# A helical minibinder against an ESAT-6-like protein

A lone tryptophan sits on a loop of the ESAT-6-like protein from Clostridium, beside a long, largely nonpolar helical surface. An 85-residue minibinder lays its second and third helices along this site. The complexes are computer models, so structures and binding outcomes alike are predictions rather than measurements.

Target: MSRVEVDVEEFKRAAQTFITAADNCKAMEYKIKQVTEGLLNTWEGDTKKAFRNEYNDLTKGMYNYDEMLRIIADDINRIGESFKEVDNELKKSILK

Starting binder: DSEEKIEEIKEKFEEYVEKFKEELKKKSTEDERLEVFKETLKEIFEVASEVDDDNKDVVAALAIDSIKTLTDELLGKNINDTFNA

The predicted pose of the binder on its target:
């Protein structure tokens, strides 16, 4: 269990990892969509039309992992700034 | 009967999903994982393509549930890799 350290750069680095994950998620969602669409184009049968309707609904924003990861990144940055502010106030109190 | 056929299809899709999860653990690159996804999707589509008109909407919904699970597993694995890199 390490002590709290006032190092905004570590919080920024952690937040950037979430942003990188969000970008990678969006890129992979696009690849998943392309593979699925490619297979649908070769599909024969009456179920294809029903499936495509359901799949279009699925892709219209049900997968927003990138937005969720970006919100977490923002929260991490805000937490880092909050710890820095508390630490600064504690330093002011002690030095007096 | 339609209910028995639908239950057989549901069990097949569940089996394909579990097989996908196990194969995904063995893969270390995005391209390999995407290939497992593609192969699993082919299996699901092959089963779904044999369904008559009476069952098409139910089987389409089952396939979508399975694909949602495959997608969630694949994206989760890639997210975890970002944090381990």
């Amino acid at each position: 269990m390490s002590r709290v350290e006032v190092d905004v750069e570590e919080f920024k680095r952690a937040a950037q990892t979430f942003i990188t994950a969000a970008d990678n998620c969006k890129a992979m969602e696009y690849k998943i969509k392309q593979v699925t669409e490619g297979l649908l184009n070769t599909w024969e049968g009456d179920t294809k039309k029903a499936f495509r309707n359901e799949y279009n609904d699925l892709t219209k924003g049900m997968y927003n992992y990138d937005e969720m990861l970006r919100i977490i990144a923002d929260d991490i940055n805000r937490i880092g700034e909050s710890f820095k502010e508390v630490d600064n106030e504690l330093k002011k109190s002690i030095l007096k | 009967d339609s209910e028995e056929k639908i239950e057989e299809i549901k069990e097949k899709f569940e089996e394909y999903v579990e097989k996908f999860k196990e194969e995904l653990k063995k893969k270390s690159t995005e391209d390999e994982r995407l290939e497992v996804f593609k192969e699993t999707l082919k299996e699901i589509f092959e089963v779904a393509s044999e369904v008559d008109d009476d069952n098409k909407d139910v089987v389409a919904a089952l396939a979508i549930d399975s694909i949602k699970t495959l997608t969630d597993e694949l994206l989760g694995k890639n997210i975890n890799d970002t944090f381990n890199a």

Substitutions always refer to the binder. Each variant is built on and compared with the reference, the best design so far.

## The tryptophan loop and flanking helices

F45Y+F83L changes a phenylalanine lying against target L39, L40, W43 and F51, and another against target T17 and F18. Predicted binding is unchanged, and the starting design remains the reference. L83 keeps both partners, while Y45 retains only W43, a loss that appears tolerable in this combination.

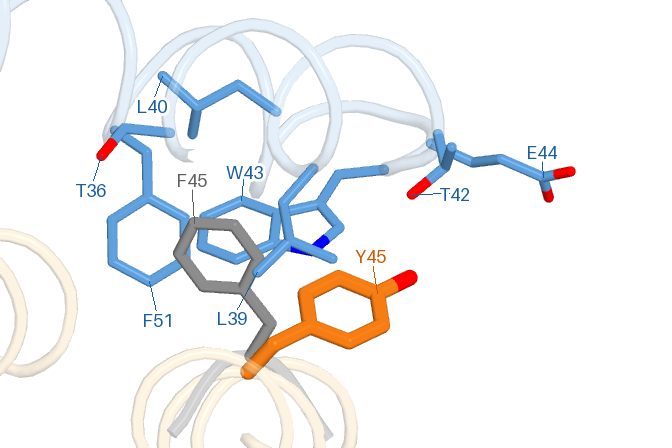
F45Y near target L39, L40, W43 and F51, with the old side chain gray, the new one orange and target residues blue. Here and below, any dashes link polar atoms that lie close in one sampled model; a bond that most other predictions lack is treated as absent in the text.

L41H+I79Q replaces a leucine touching target T36 and L39 and an isoleucine touching target C25 and L69. Predicted binding is sharply reduced, with no reliable docking arrangement. Both substitutions bring polar groups to nonpolar patches, where shedding water is probably costly.

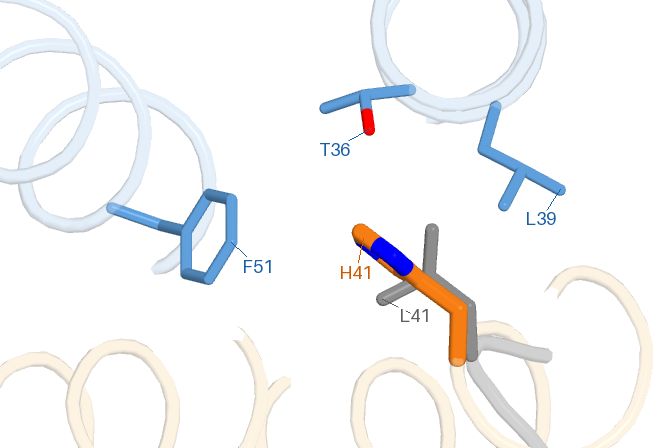
L41H with target T36, L39 and F51.

In V36A+T71V, the valine has no stable target partner and the threonine only grazes target I32. Expected affinity stays level, so neither is kept. V71 meets target I32 and M62, a nonpolar match that brings no evident gain.

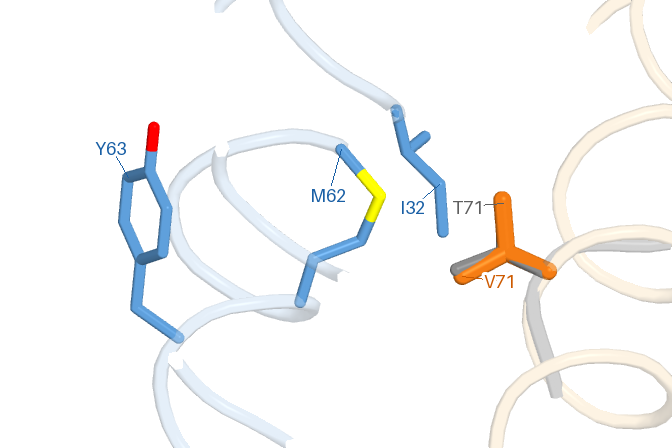
T71V with target I32, M62 and Y63.

K56R+L74Y alters a lysine resting on target D46 and T47 and a leucine on target M28 and I32. The pair is expected to reduce affinity. Both keep their partners and R56 adds a hydrogen bond to target T47, but binder A48 loses its backbone bond to that threonine. The larger side chains may disturb neighboring packing.

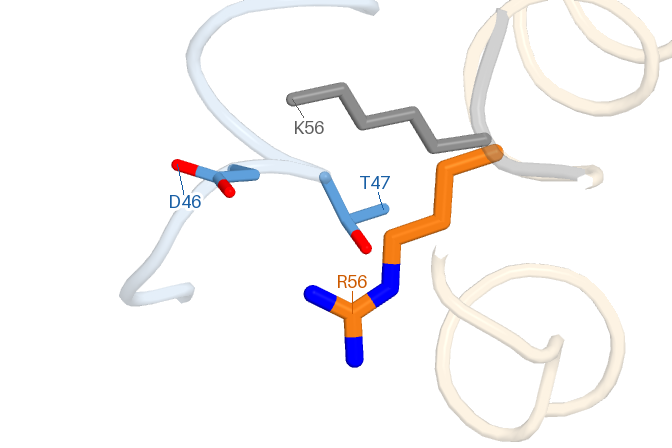
K56R with target D46 and T47.

L74I+F83Y revisits that leucine, along with the phenylalanine on target T17 and F18. Predicted binding is reduced. Y83 keeps its contacts, whereas I74 loses target I32. Leucine's particular shape may matter at 74, though neither replacement there is tested alone.

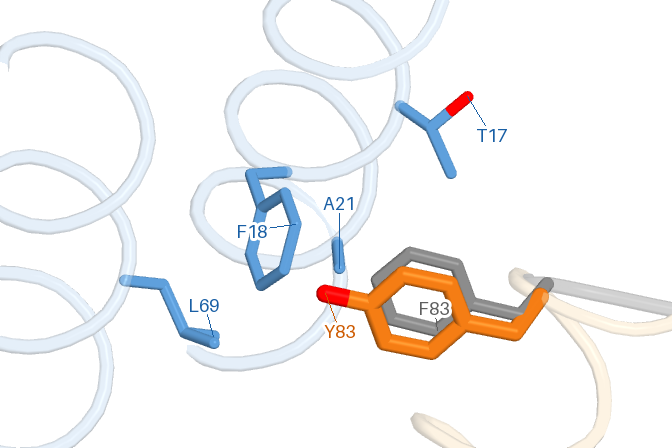
F83Y with target T17, F18, A21 and L69.

K38L+D72L+F83S replaces a lysine against target V35 and L39, an aspartate hydrogen-bonded to target Y65, and the same phenylalanine. Expected affinity falls steeply, and no dependable complex emerges. Leucine cannot make that hydrogen bond and serine offers little nonpolar surface, so either could contribute.

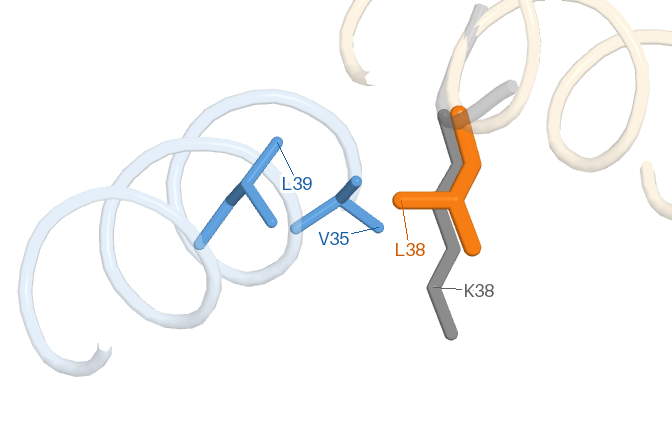
K38L with target V35 and L39.

## The aromatic center

A63L+F83L enlarges an alanine touching target F51 and again swaps the phenylalanine on target T17 and F18. Predicted binding is improved, and this variant becomes the reference. L63 reaches target W43 as well as F51, while L83 keeps its partners. The salt bridge to target K31 passes from binder E30 to D31. Fuller packing between the aromatic rings is a plausible cause, although A63L is not isolated.

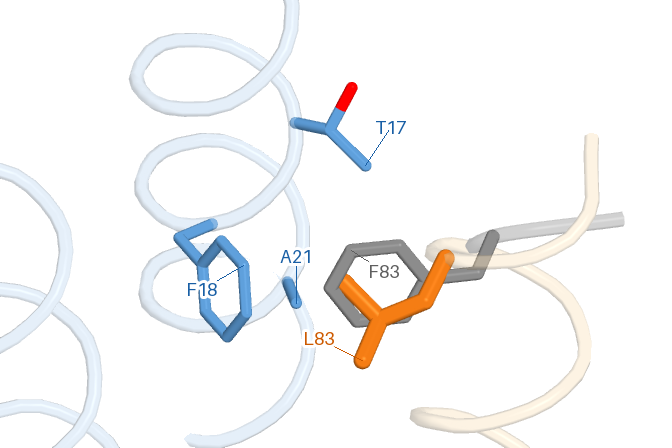
F83L with target T17, F18 and A21.

I67W+D72N changes an isoleucine touching target F51 and the aspartate bonded to target Y65. Predicted binding is unchanged, and the reference stands. W67 spreads across target I32, F51, Y55, L58 and M62 and hydrogen-bonds to target T36, while N72 preserves the Y65 bond. The contacts do not explain why this broader packing yields no gain.

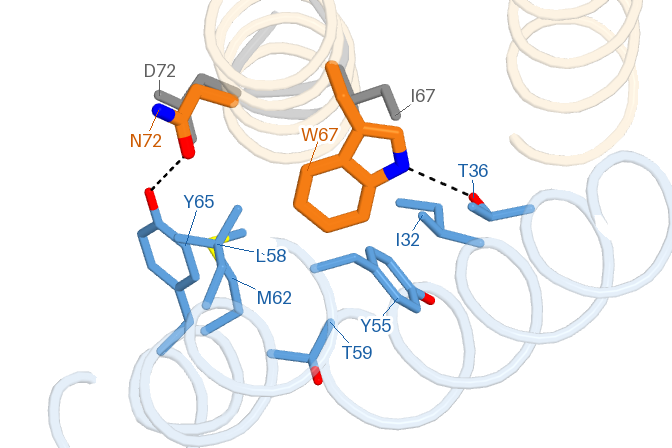
I67W and D72N with target I32, T36, Y55, L58, M62 and Y65.

D52E+K56P+I67W combines that same isoleucine substitution with changes to a loop aspartate lacking steady contacts and the lysine on target D46 and T47. The combination is expected to enhance affinity, and all three are carried forward. W67 again bonds to target T36 and packs broadly, now reaching target T59 and Y63. E52 stays unengaged, and P56 keeps the lysine's partners. Proline may stiffen the start of the third helix, but the credit belongs to the set.

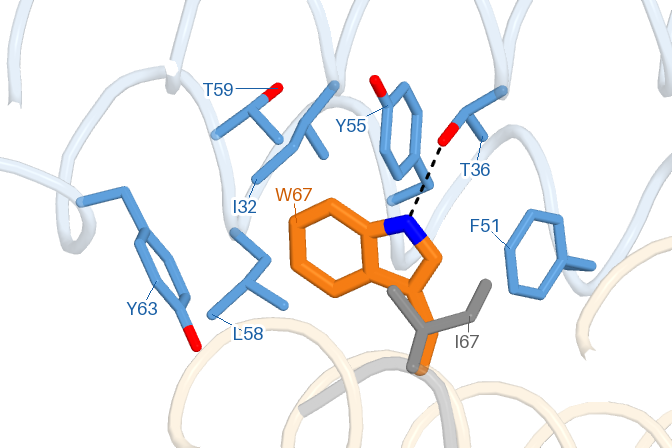
I67W with target I32, T36, F51, Y55, L58, T59 and Y63.

S49K+I64A+G76I alters a serine on target W43, an isoleucine on target F51, E54 and Y55, and a glycine without a lasting partner. Predicted binding is improved, making this the new reference. K49 stays on target W43, A64 gives up target Y55, and I76 gains target Y65. Replacing glycine could stabilize the helix as well as add packing, though the individual effects are unresolved.

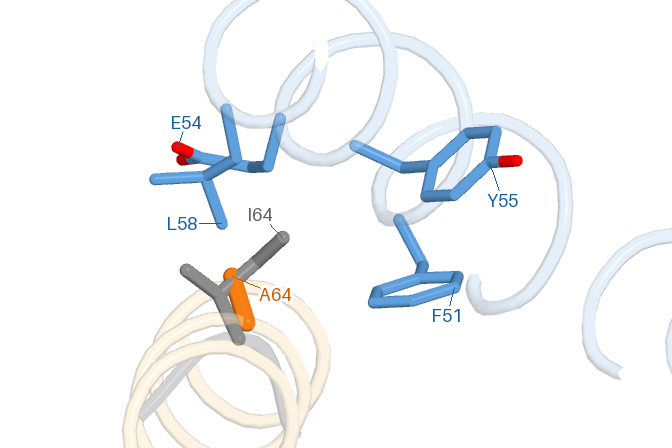
I64A with target F51, E54, Y55 and L58.

## The nonpolar ridge and its edges

L34F+L41A+A64I changes a leucine on target M28, K31, I32 and V35, the leucine on target T36 and L39, and the alanine on target F51 and E54. Expected affinity holds steady, so the reference is retained. F34 keeps its partners, A41 only brushes target L39, and I64 adds target Y55 and L58. Gains and losses may cancel. The tolerance of alanine suggests that any harm from L41H comes from histidine's polarity or shape.

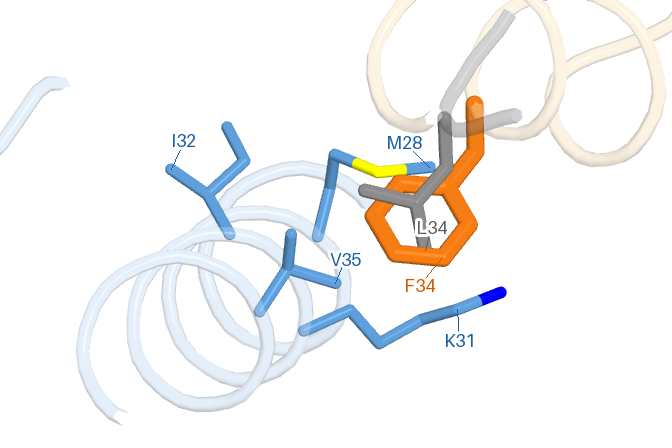
L34F with target M28, K31, I32 and V35.

L34A+A61K+L63Q shrinks that same leucine at 34, lengthens an alanine grazing target E54, and replaces the leucine on target W43 and F51. Predicted binding is greatly reduced, and the binder finds no convincing placement. Stripping bulk from one nonpolar patch while putting an amide into another probably undermines the fit.

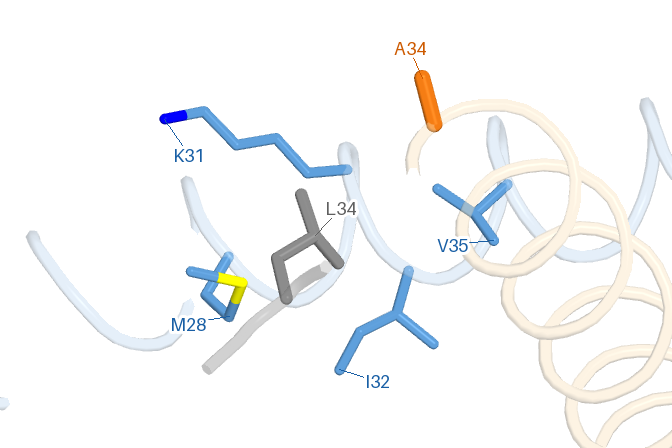
L34A, overlaid on the reference complex, with target M28, K31, I32 and V35.

K38V+I76V shortens the side chains touching target V35 and Y65, respectively. Predicted binding is unchanged, and neither is adopted. Each valine keeps its partner, suggesting that modest nonpolar surface suffices and that the charge at 38 is dispensable.

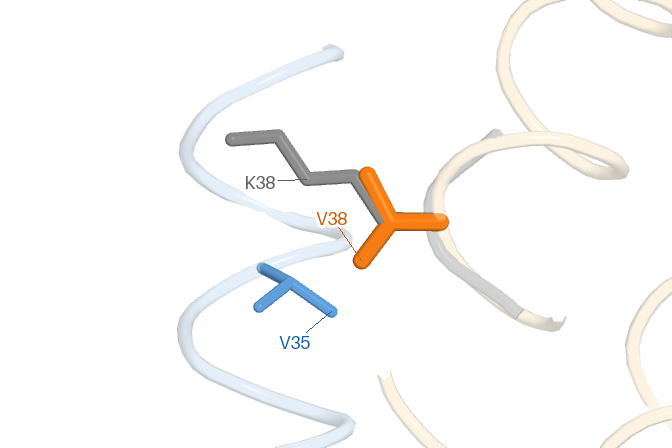
K38V with target V35.

L34F+A60S+I76Q alters the leucine spanning target M28, K31, I32 and V35, an alanine on target A50 and F51, and the isoleucine on target Y65. Expected affinity is about the same, leaving the reference in place. F34 preserves its contacts. S60 hydrogen-bonds to target E54 and the backbone of A50 and F51, and Q76 to target Y65. These bonds may merely replace bonds to water.

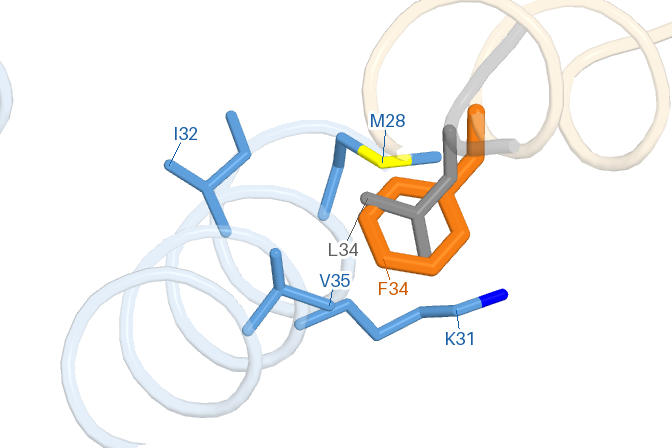
L34F beside target M28, K31, I32 and V35.

## Aromatic contacts across the site

F37W+K49F replaces a phenylalanine on target I32 and V35 and the lysine on target W43. Predicted binding is unchanged, so both are set aside. W37 keeps its partners, and F49 touches target L40, W43, T47, K48 and F51. Binder L34 and L41 lose some packing, perhaps offsetting the gain at the loop.

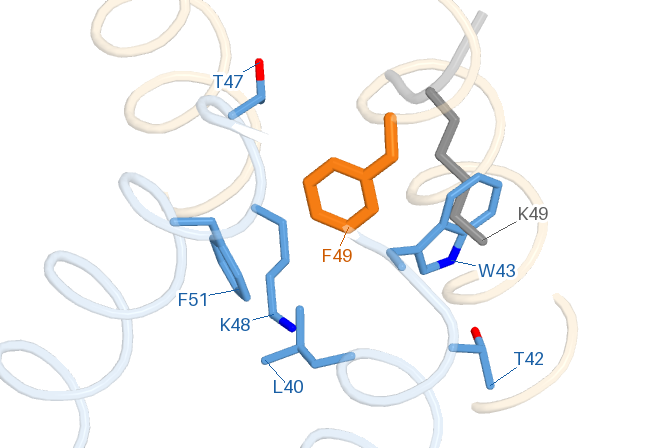
K49F with target L40, W43, T47, K48 and F51.

W67Y+I79T changes the tryptophan bonded to target T36 amid the central nonpolar residues, and the isoleucine on target C25, Y65 and L69. The pair is expected to reduce affinity. Y67 keeps the hydrogen bond but loses target I32, L58, T59 and M62, and T79 retains only target L69. Thinner packing at either site is a likely cause, consistent with the earlier variant bearing polar Q79.

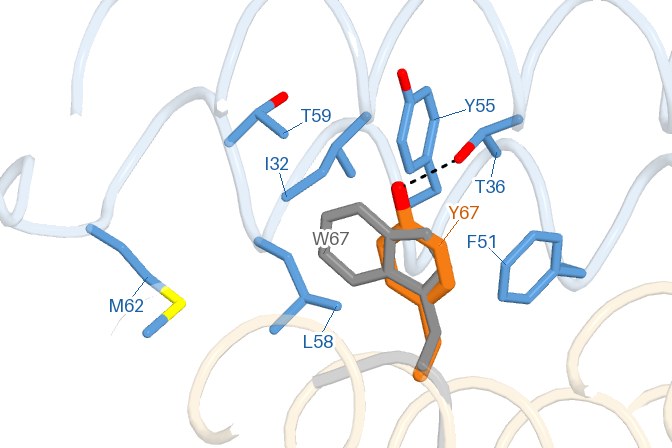
W67Y with target I32, T36, F51, Y55, L58, T59 and M62.

F37L+F45P+A60K replaces the phenylalanine on target I32 and V35, the phenylalanine on target L39, L40, W43 and F51, and the alanine on target A50 and F51. Predicted binding is reduced. L37 loses target V35, P45 keeps only target W43, and K60 trades target F51 for E54. Since Y45 loses the same partners without evident penalty, proline's strain on the helix or the accompanying substitutions may matter more.

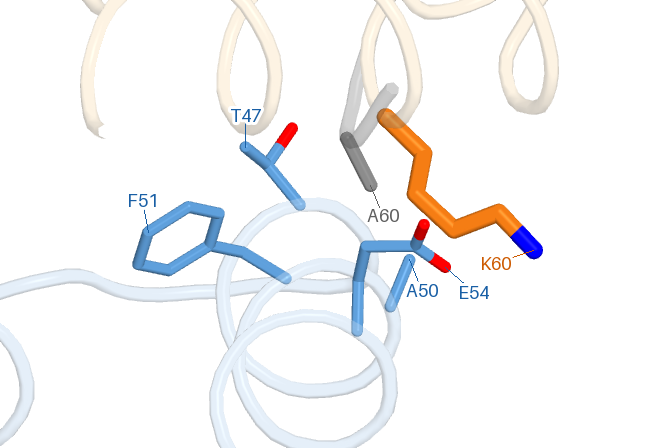
A60K with target T47, A50, F51 and E54.

## The interface as a whole

The best design carries S49K+D52E+K56P+A63L+I64A+I67W+G76I+F83L, and its predicted binding is greatly improved over the start.

Final binder: DSEEKIEEIKEKFEEYVEKFKEELKKKSTEDERLEVFKETLKEIFEVAKEVEDDNPDVVAALLADSWKTLTDELLIKNINDTLNA

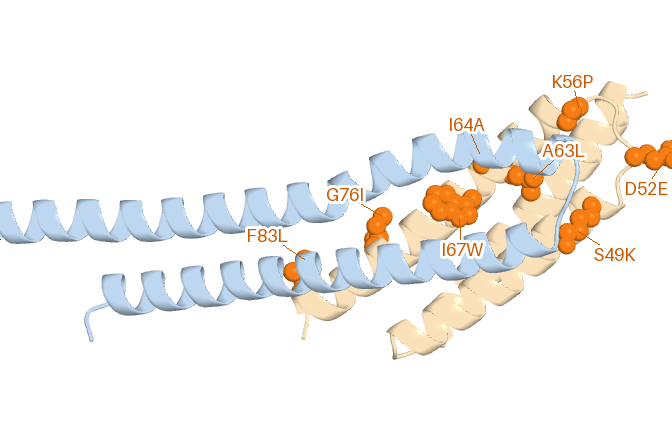
The final complex, with the target pale blue, the binder pale orange and side chains that differ from the start as orange spheres.

The predictions favor a continuous nonpolar face. On the binder, F45 and L63 cover target W43 and F51, while W67 spans the center and hydrogen-bonds to target T36. Leucine or phenylalanine at 34 and an aromatic ring at 37 suit the ridge around target I32. L74, L75, I79 and a nonpolar residue at 83 extend the packing toward target F18.

Small residues fit at binder position 60, proline suits 56, and 72 can bond to target Y65 as aspartate or asparagine. Positions 38, 49, 64 and 76 accept varied side chains, and extra contacts do not reliably raise predicted affinity. The models argue against polar replacements at 41, 63, 79 and 83, alanine at 34, proline at 45 and reshaping L74, although each warning comes from combined substitutions.